The target is a GNAT family acetyltransferase from Bifidobacterium.

Target sequence: MDAITPQFALKLTDAHARDSDQVVLVALDDDHVIGFAELLRTPRPPIDRPEAAELASLYVLADRRRQGVGRMLVEAGKRAVGNDRLALWVAGFNDNAQGFYRHIGFHETGLTQTEDMGLELEMTNY

Starting nanobody, numbered sequentially rather than by an antibody scheme: QVQLQESGGGLVQAGGSLRLSCAASGTLFRFYTMGWYRQAPGKQREWVAGINPDGSTNYADFVKGRFTISRDNAKNTVFLQMNSLKPEDTAVYYCNRKAANSGRALGPWGKGTQVTVSS

Structure prediction before any mutation:
């Protein structure tokens, strides 16, 4: 019996992790998915950062936020892609997501774009 | 890799209605933000509507209340109910997953489903 019993587990899905540029992790609470992260080993344009991986998506169920799930998914994602350097786009109107990313070490790079839902901001953790 | 298959397109007269479907593979569908997009000949693909895991929705301005996006998580399916169709709605319609933070389509794109609206 481990000395620490986590509230949730992280799992790499086999469909994406072994044979593709894409890595997907899920956070499980007693076999129920409570969040997921999707990373790309090579960022897709317009991110032009060959030294980094991309955090393409991060989602945690609303009633499970602020419990460390998002941070643990990001940290596990770095290990799964073999790269501690991450880049991402976040919506300019999404103050909560921006605050979360700043809290775990991301900062705006100054690059922006306008997409379907308006202004997007590039952030990196390096 | 998520596989997506669009259906429900066809030829319809102006003022008519169509319901598009997008079937997705995989067990994580209920956690995806999903979107509908369209591409008319000679134009760039444009976003039409989105739906979040919690069921909340958003629409491009040109929709103006004519389209309704919905989802059925038990069937891994997203729908687009299109009412009051106009000739300018003629396009190939695609579904895709959206990044949770940014709204970017994550690809890959399917073949889409053709919608043709005649006057």
């Amino acid at each position: 019996m481990d000395a620490i019993t986590p509230q949730f587990a992280l799992k790499l899905t086999d469909a994406h992790a072994r044979d593709s540029d894409q890595v997907v992790l899920v956070a499980l609470d007693d076999d129920h998915v409570i969040g997921f992260a999707e990373l790309l080993r090579t960022p897709r344009p317009p991110i032009d950062r060959p030294e980094a991986a991309e955090l393409a998506s991060l989602y945690v169920l609303a009633d499970r936020r602020r419990q460390g799930v998002g941070r643990m998914l990001v940290e596990a994602g770095k290990r799964a892609v073999g790269n501690d350097r991450l880049a991402l786009w976040v919506a300019g109107f999404n103050d909560n997501a921006q605050g979360f990313y700043r809290h775990i070490g991301f900062h705006e790079t100054g690059l922006t774009q306008t997409e379907d839902m308006g202004l997007e901001l590039e952030m990196t953790n390096y | 890799q998520v596989q997506l298959q669009e259906s429900g397109g066809g030829l319809v007269q102006a003022g008519g209605s169509l319901r598009l479907s997008c079937a997705a593979s995989g067990t994580l569908f209920r956690f995806y933000t999903m979107g509908w997009y369209r591409q008319a000949p000679g134009k760039q693909r444009e976003w039409v509507a989105g739906i979040n895991p919690d069921g909340s929705t958003n629409y491009a301005d040109f929709v103006k209340g004519r389209f309704t996006i919905s989802r059925d998580n038990a069937k891994n399916t997203v729908f687009l109910q299109m009412n009051s169709l106009k000739p300018e709605d003629t396009a190939v319609y695609y579904c895709n997953r959206k990044a949770a933070n940014s709204g970017r389509a994550l690809g890959p794109w399917g073949k889409g489903t053709q919608v043709t609206v005649s006057s």

All structures and binding outcomes described here are computed predictions, not measurements.

With leucine in place of Phe31, tyrosine in place of Pro53 and lysine in place of Ser102, the nanobody is predicted to engage the target far worse than the starting design, which remains the reference. In that design, Phe31 lies among the target's Val33, Phe36, Tyr59 and Leu61, Pro53 meets the same Tyr59, and Ser102 rests on target Trp89. The candidate cannot be placed reliably, so damage to this nonpolar cluster is only a plausible explanation.

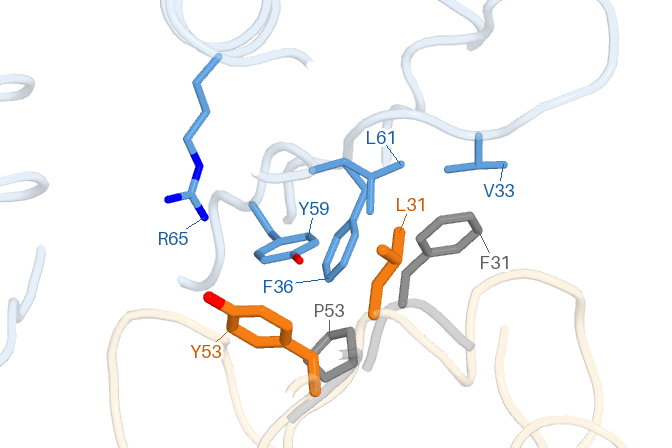
Leucine in place of Phe31 and tyrosine in place of Pro53, with old side chains gray, new ones orange, and target residues including Phe36 and Tyr59 blue. Dashes in these pictures mark polar contacts in a single prediction; the description keeps to bonds found in a majority of the models.

Upon introducing arginine in place of Phe31, proline in place of Asn101 and lysine in place of Leu106, the complex is predicted to form far less readily. No dependable binding geometry emerges. In the reference, Asn101 hydrogen-bonds to target Tyr101 and pairs its backbone with that of target Ala91. Proline lacks both the side-chain amide and a backbone NH, while arginine would bring charge into the nonpolar surroundings of Phe31. Either could be costly.

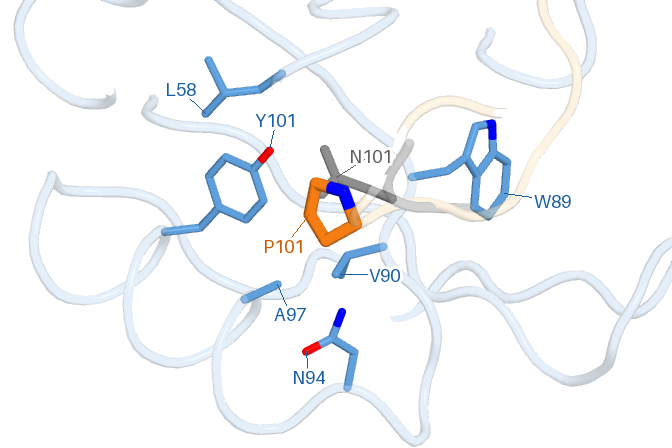
Proline in place of Asn101, with target Trp89, Val90 and Tyr101.

The predicted result for aspartate in place of both Phe31 and Pro53 is a large setback, again without a credible complex. Both original rings lean on target Tyr59. Carboxylates there would probably have to shed water with little compensation.

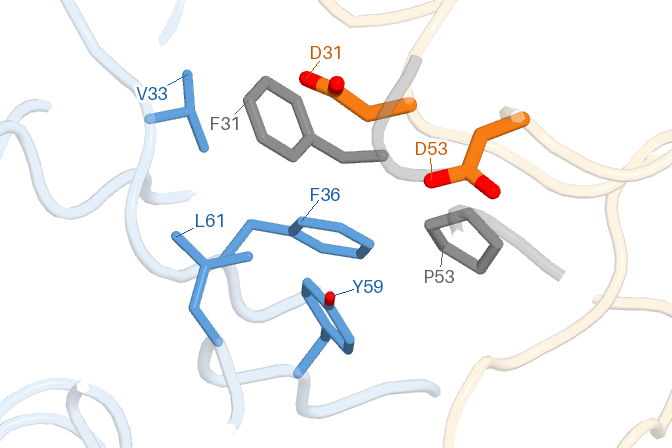
Aspartate in place of Phe31 and Pro53, with target Val33, Phe36, Tyr59 and Leu61.

With methionine in place of Asn101, lysine in place of Arg104 and aspartate in place of Gly107, modelled engagement is worse than for the reference. Met101 only grazes the target and loses the asparagine's hydrogen bonds. Lys104 keeps a bond to the backbone of target Pro45 but leaves target Trp89, and bonds to target Ser57 and Arg44 disappear nearby. A new salt bridge from Asp107 to target Arg18 apparently cannot repay these losses.

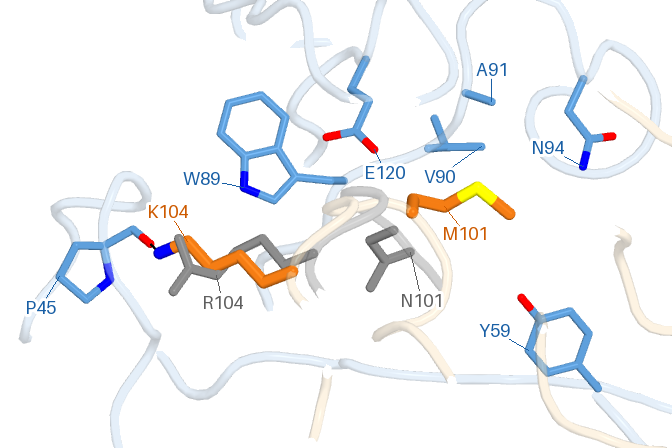
Methionine in place of Asn101 and lysine in place of Arg104, with the old binder overlaid on the new pose near target Pro45 and Trp89.

Upon introducing leucine in place of Asn52, valine in place of Asn58 and tyrosine in place of Leu106, the complex is predicted to form more readily. In CDR2, Leu52 and Val58 settle against target Met117, a nonpolar side chain the asparagines scarcely used. In CDR3, where Leu106 offered a backbone hydrogen bond to target Arg44, Tyr106 lies against the target's Gln22, Glu38 and Ala56 and hydrogen-bonds to that glutamine. Both regions may contribute, even though Asn101 gives up its pairing with target Ala91. This candidate becomes the reference, with all three substitutions.

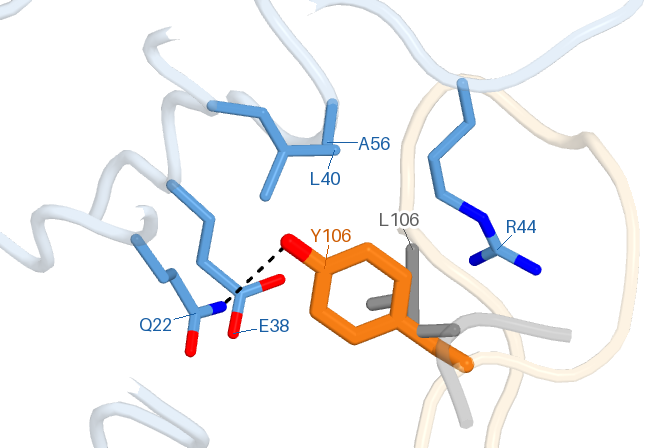
Tyrosine in place of Leu106, with target Gln22, Glu38, Arg44 and Ala56.

For arginine in place of Ala99 and histidine in place of Tyr106, the prediction is a setback. Ala99 sat against target Ala56, whereas Arg99 approaches target Arg44 and is probably repelled. The smaller His106 retains only faint contact where tyrosine fitted closely. Farther away, binder Gln1 releases target Ala17 and Arg18, and binder Thr27 loses its backbone bond to target His16.

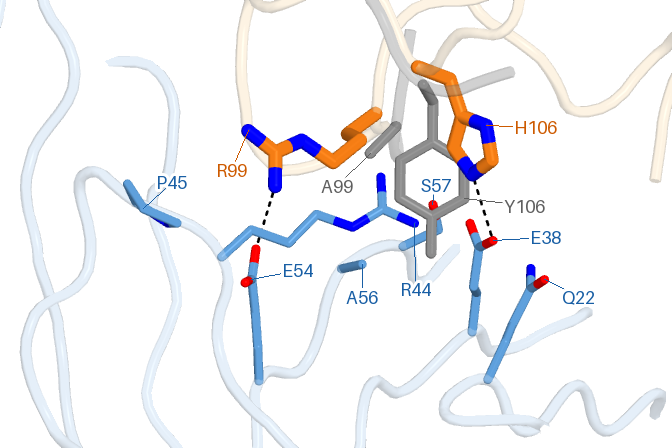
Histidine in place of Tyr106 and arginine in place of Ala99, with target Gln22, Arg44 and Ala56.

With arginine in place of Thr27 and tryptophan in place of Leu28, the target is predicted to be engaged less well. Trp28 spreads over the target's Thr13, Val24, Val26, Val33 and Phe36 and hydrogen-bonds to its Asp14. However, both original residues contacted target His16 and neither replacement does, while Phe31 slips off target Leu61. Wider coverage by one side chain seems not to offset what is displaced.

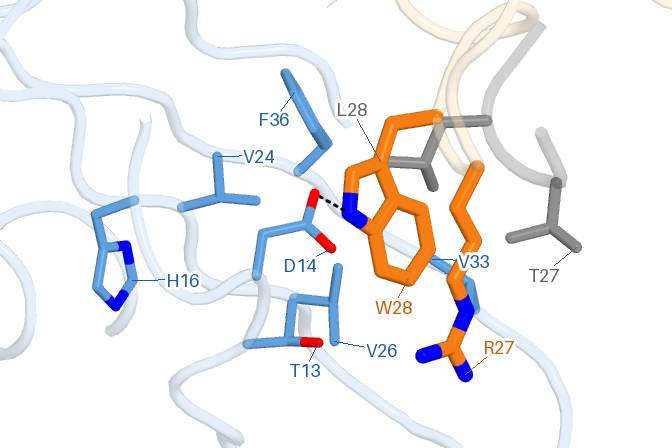
Tryptophan in place of Leu28 and arginine in place of Thr27, with target Asp14, His16, Val26 and Val33.

Upon introducing leucine in place of Tyr32, tryptophan in place of Pro53 and tyrosine in place of Ala100, the complex is expected to form far less readily. In the reference, Tyr32 touches target Phe36, and Ala100 sits close enough to target Ser57 for a backbone hydrogen bond. Large rings at 53 and 100 may obstruct that approach, but the candidate yields no trustworthy structure to check this against.

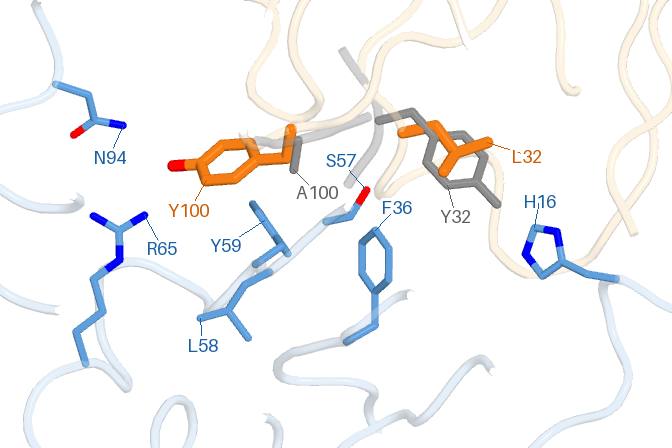
Tyrosine in place of Ala100 and leucine in place of Tyr32, with target Phe36, Ser57 and Tyr59.

Glutamate in place of Tyr32 and asparagine in place of Tyr106 amount to a large predicted setback. Glu32 abandons target Phe36 and finds no lasting partner. Asn106 hydrogen-bonds to target Glu38 and Arg44 but lacks the tyrosine's packing, which suggests that polar bonds are a poor exchange for these aromatic surfaces.

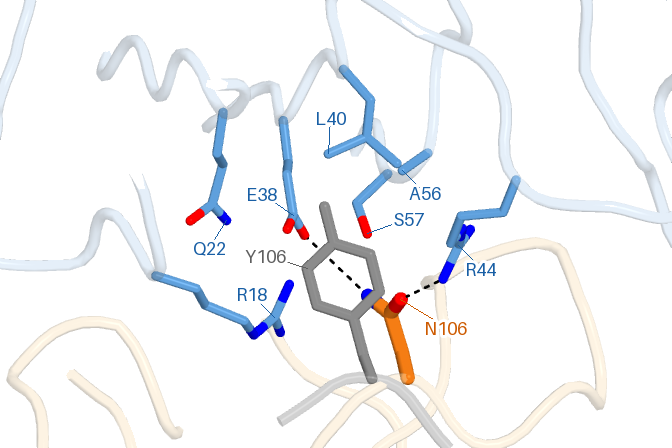
Asparagine in place of Tyr106, with target Gln22, Glu38 and Arg44.

With histidine in place of Leu28, leucine in place of Thr33 and threonine in place of Tyr106, computed engagement is far worse. His28 keeps target Val26 but trades the target's His16 and Val33 for Thr13 and Phe36. Binder Leu33, although more hydrophobic than threonine, loses contact with target Met117. Thr106 rests only on target Arg44. The damage may therefore be spread over several patches.

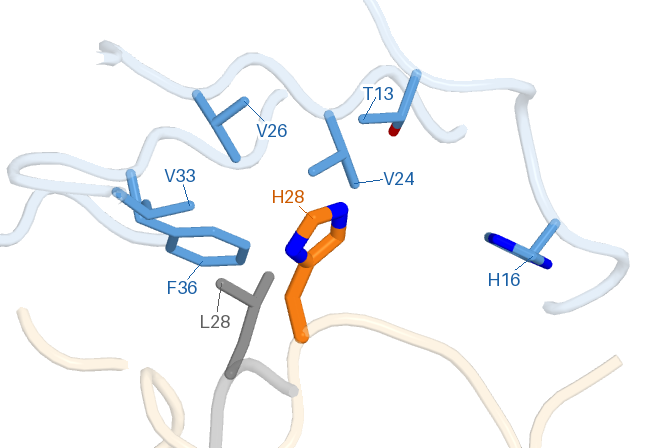
Histidine in place of Leu28, with target Thr13, His16, Val26 and Phe36.

Upon introducing arginine in place of Tyr32, isoleucine in place of Val58 and threonine in place of Asn101, the modelled complex forms far less readily. Arg32 stays on target Phe36 and adds a salt bridge to target Glu38, and Ile58 still meets target Met117. The clearest local loss is at 101. The reference's asparagine hydrogen-bonds to the backbones of target Leu55 and Ala56 and to target Tyr101, whereas the shorter, branched threonine makes only glancing contacts.

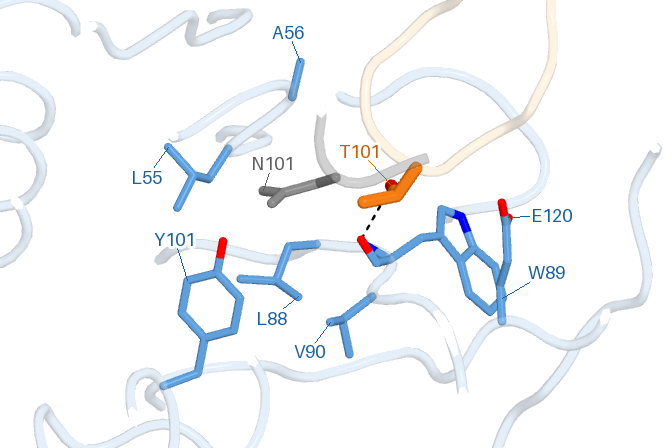
Threonine in place of Asn101, with target Leu55, Ala56 and Tyr101.

The predicted result for glycine in place of Arg30, tyrosine in place of Asn101 and serine in place of Gly103 is a large setback. Arg30 had little contact to lose. Ser103 preserves the backbone bond to target Glu120, adds a side-chain bond to it and touches target Met117. The new tyrosine lies against the target's Leu58, Tyr59 and Ala97 without reproducing the asparagine's hydrogen bonds, again a likely cost. Binder Arg97 also comes near the like charge of target Arg18.

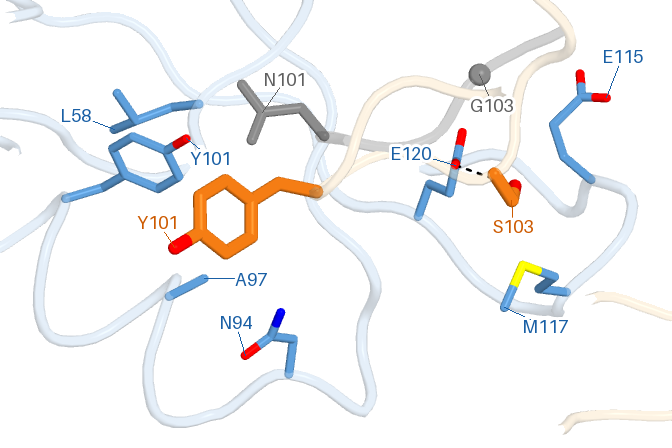
Tyrosine in place of Asn101 and serine in place of Gly103, with target Leu58, Ala97, Met117 and Glu120.

With tyrosine in place of Gly26 and glutamate in place of Gly103, predicted engagement falls far below that of the reference. Tyr26 finds no stable partner where glycine brushed target His16. Glu103 loses the backbone bond to target Glu120 and skims target Asp116. An added carboxylate probably suits this acidic stretch poorly, and either glycine may also have allowed a useful backbone shape.

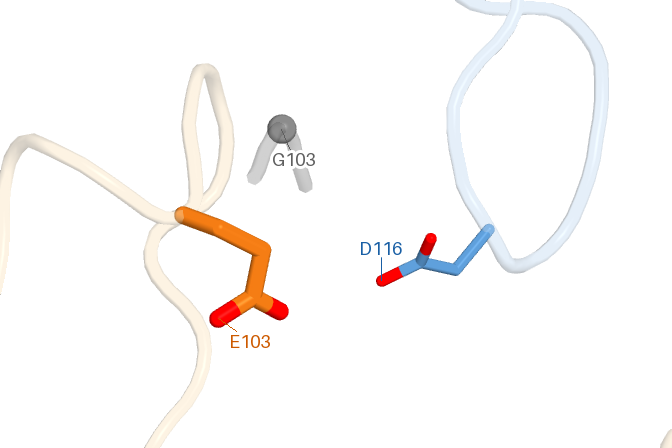
Glutamate in place of Gly103, with the old binder overlaid on the new pose near target Asp116.

Upon introducing histidine in place of Arg30 and arginine in place of Ser102, the complex is predicted to form far less readily. His30 loses only a marginal contact with target Leu61. Arg102 gives up the serine's hydrogen bond to target Glu120, lies on target Trp89 and forms a salt bridge with target Glu54. It also nears target Arg44, as Arg99 did, and repulsion may outweigh the new ion pair.

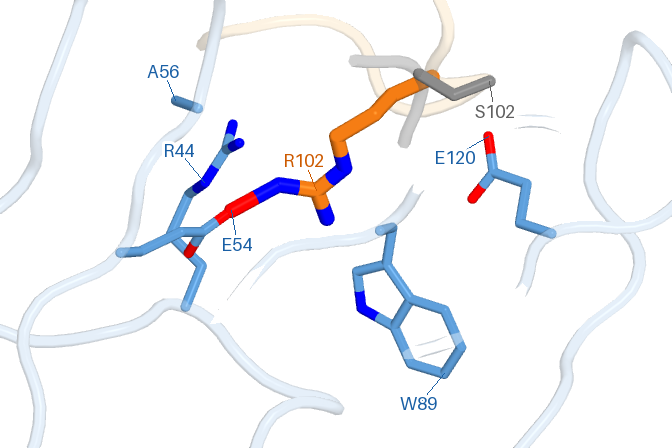
Arginine in place of Ser102, with target Arg44, Glu54, Trp89 and Glu120.

For tryptophan in place of Ala99 and phenylalanine in place of Tyr106, the prediction is an improvement. Trp99 keeps the alanine's contact with target Ala56 and extends over the target's Gln22, Glu38 and Arg44, taking much of the surface Tyr106 occupied. Phe106, without a hydroxyl for that glutamine, moves to target His16. A broad, uncharged indole plausibly suits this mixed-charge patch, although its effect is not isolated. Gln1 and Thr27 lose the same contacts as in many poorer candidates, so that loss alone does not decide an outcome. Both substitutions pass into the new reference.

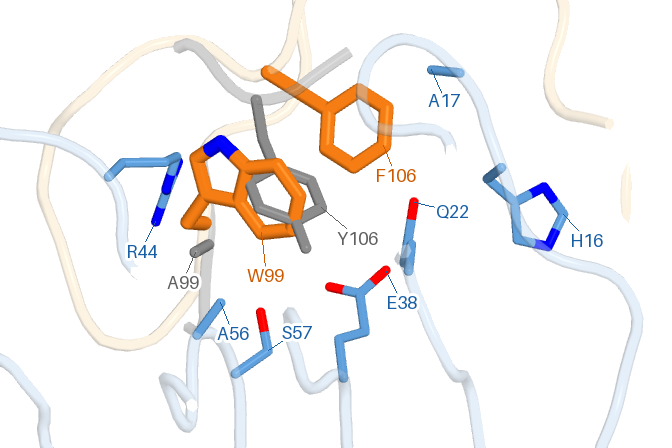
Phenylalanine in place of Tyr106 and tryptophan in place of Ala99, with target His16, Gln22, Glu38 and Arg44.

With arginine in place of Tyr32, tyrosine in place of Asn101 and methionine in place of Gly103, the target is predicted to be engaged far worse. Arg32 again pairs with target Glu38, but the hydrogen bonds of Asn101 vanish, as does the bond from Gly103 to target Glu120. The nanobody shifts on the target, with Leu28 leaving target Val33 and Leu52 leaving target Met117. Extra bulk in CDR3 may prevent the loop from seating.

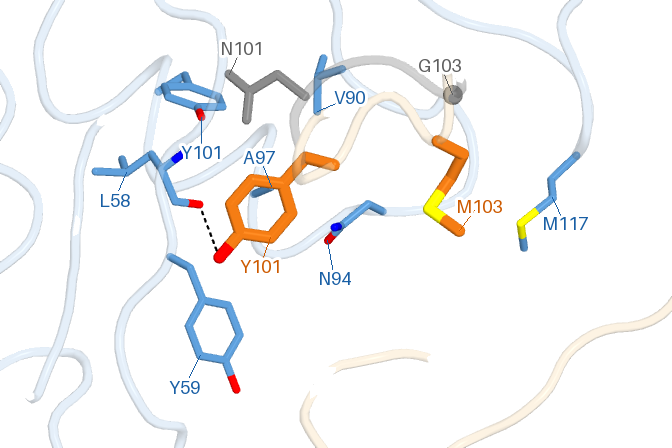
Tyrosine in place of Asn101 and methionine in place of Gly103, with target Leu58, Asn94, Tyr101 and Met117.

Upon introducing threonine in place of Asp54 and tyrosine in place of Phe106, the complex is predicted to form more readily. Tyr106 restores the hydrogen bond to target Gln22, lies against target Arg18 and bonds to it through the backbone. Binder Gln1 now contacts target Ala15 and Arg18, and Thr27 bonds to target His16. Thr54, like the aspartate, merely brushes target Tyr59. The contacts thus point to the tyrosine, though removing a charge at 54 may also help. Both substitutions are kept.

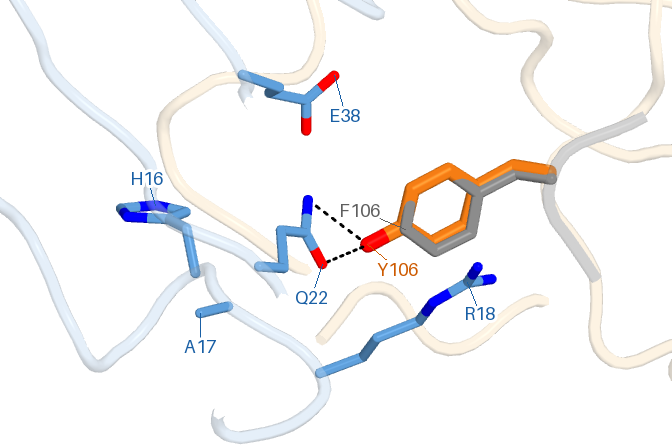
Tyrosine in place of Phe106, with target His16, Arg18 and Gln22.

This candidate is the best overall, with a confidently modelled interface and far better predicted binding than the starting design. It differs from the start by Leu52, Thr54, Val58, Trp99 and Tyr106.

Final sequence: QVQLQESGGGLVQAGGSLRLSCAASGTLFRFYTMGWYRQAPGKQREWVAGILPTGSTVYADFVKGRFTISRDNAKNTVFLQMNSLKPEDTAVYYCNRKWANSGRAYGPWGKGTQVTVSS

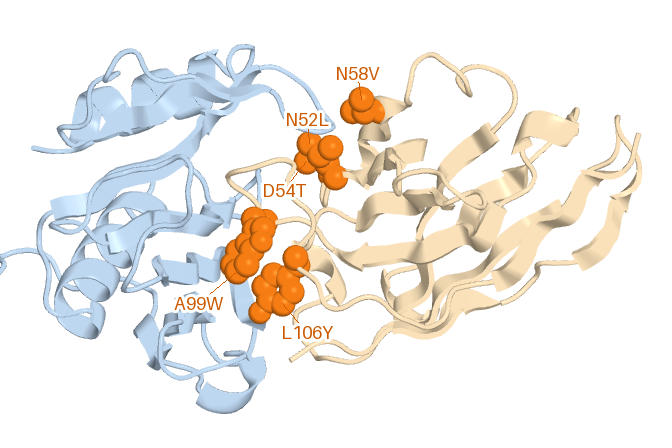
The whole final complex, with the target pale blue, the binder pale orange and side chains that differ from the start as orange spheres.

The predictions favor a binder whose CDR3 combines a compact hydrogen-bonding segment with aromatic flanks. Ala100, Asn101, Ser102 and Gly103 reach the target's strands around Ala56, Ser57, Trp89 and Glu120. Asparagine at 101 has the most consistent support, since every candidate replacing it fares worse, though always alongside other substitutions. On the flanks, the favored pair is tryptophan at 99, covering target Glu38, Arg44 and Ala56, and tyrosine at 106, offering a ring to target Arg18 and a hydroxyl to target Gln22. Binder Arg97 and Lys98 supply salt bridges to target Glu38 and Asp116, respectively.

Around that loop, the predictions favor nonpolar and aromatic side chains: Leu28, Phe31, Tyr32 and Pro53 over the target's Val26, Val33, Phe36 and Tyr59, and Trp47 and Val58 against its Met117. They disfavor candidates that put charge at 31 or 32, bulk at 100, 101 or 103, smaller polar residues at 106, or arginine at 99 or 102 beside target Arg44. An added salt bridge does not rescue the predicted binding of any candidate that gives up established packing or hydrogen bonds.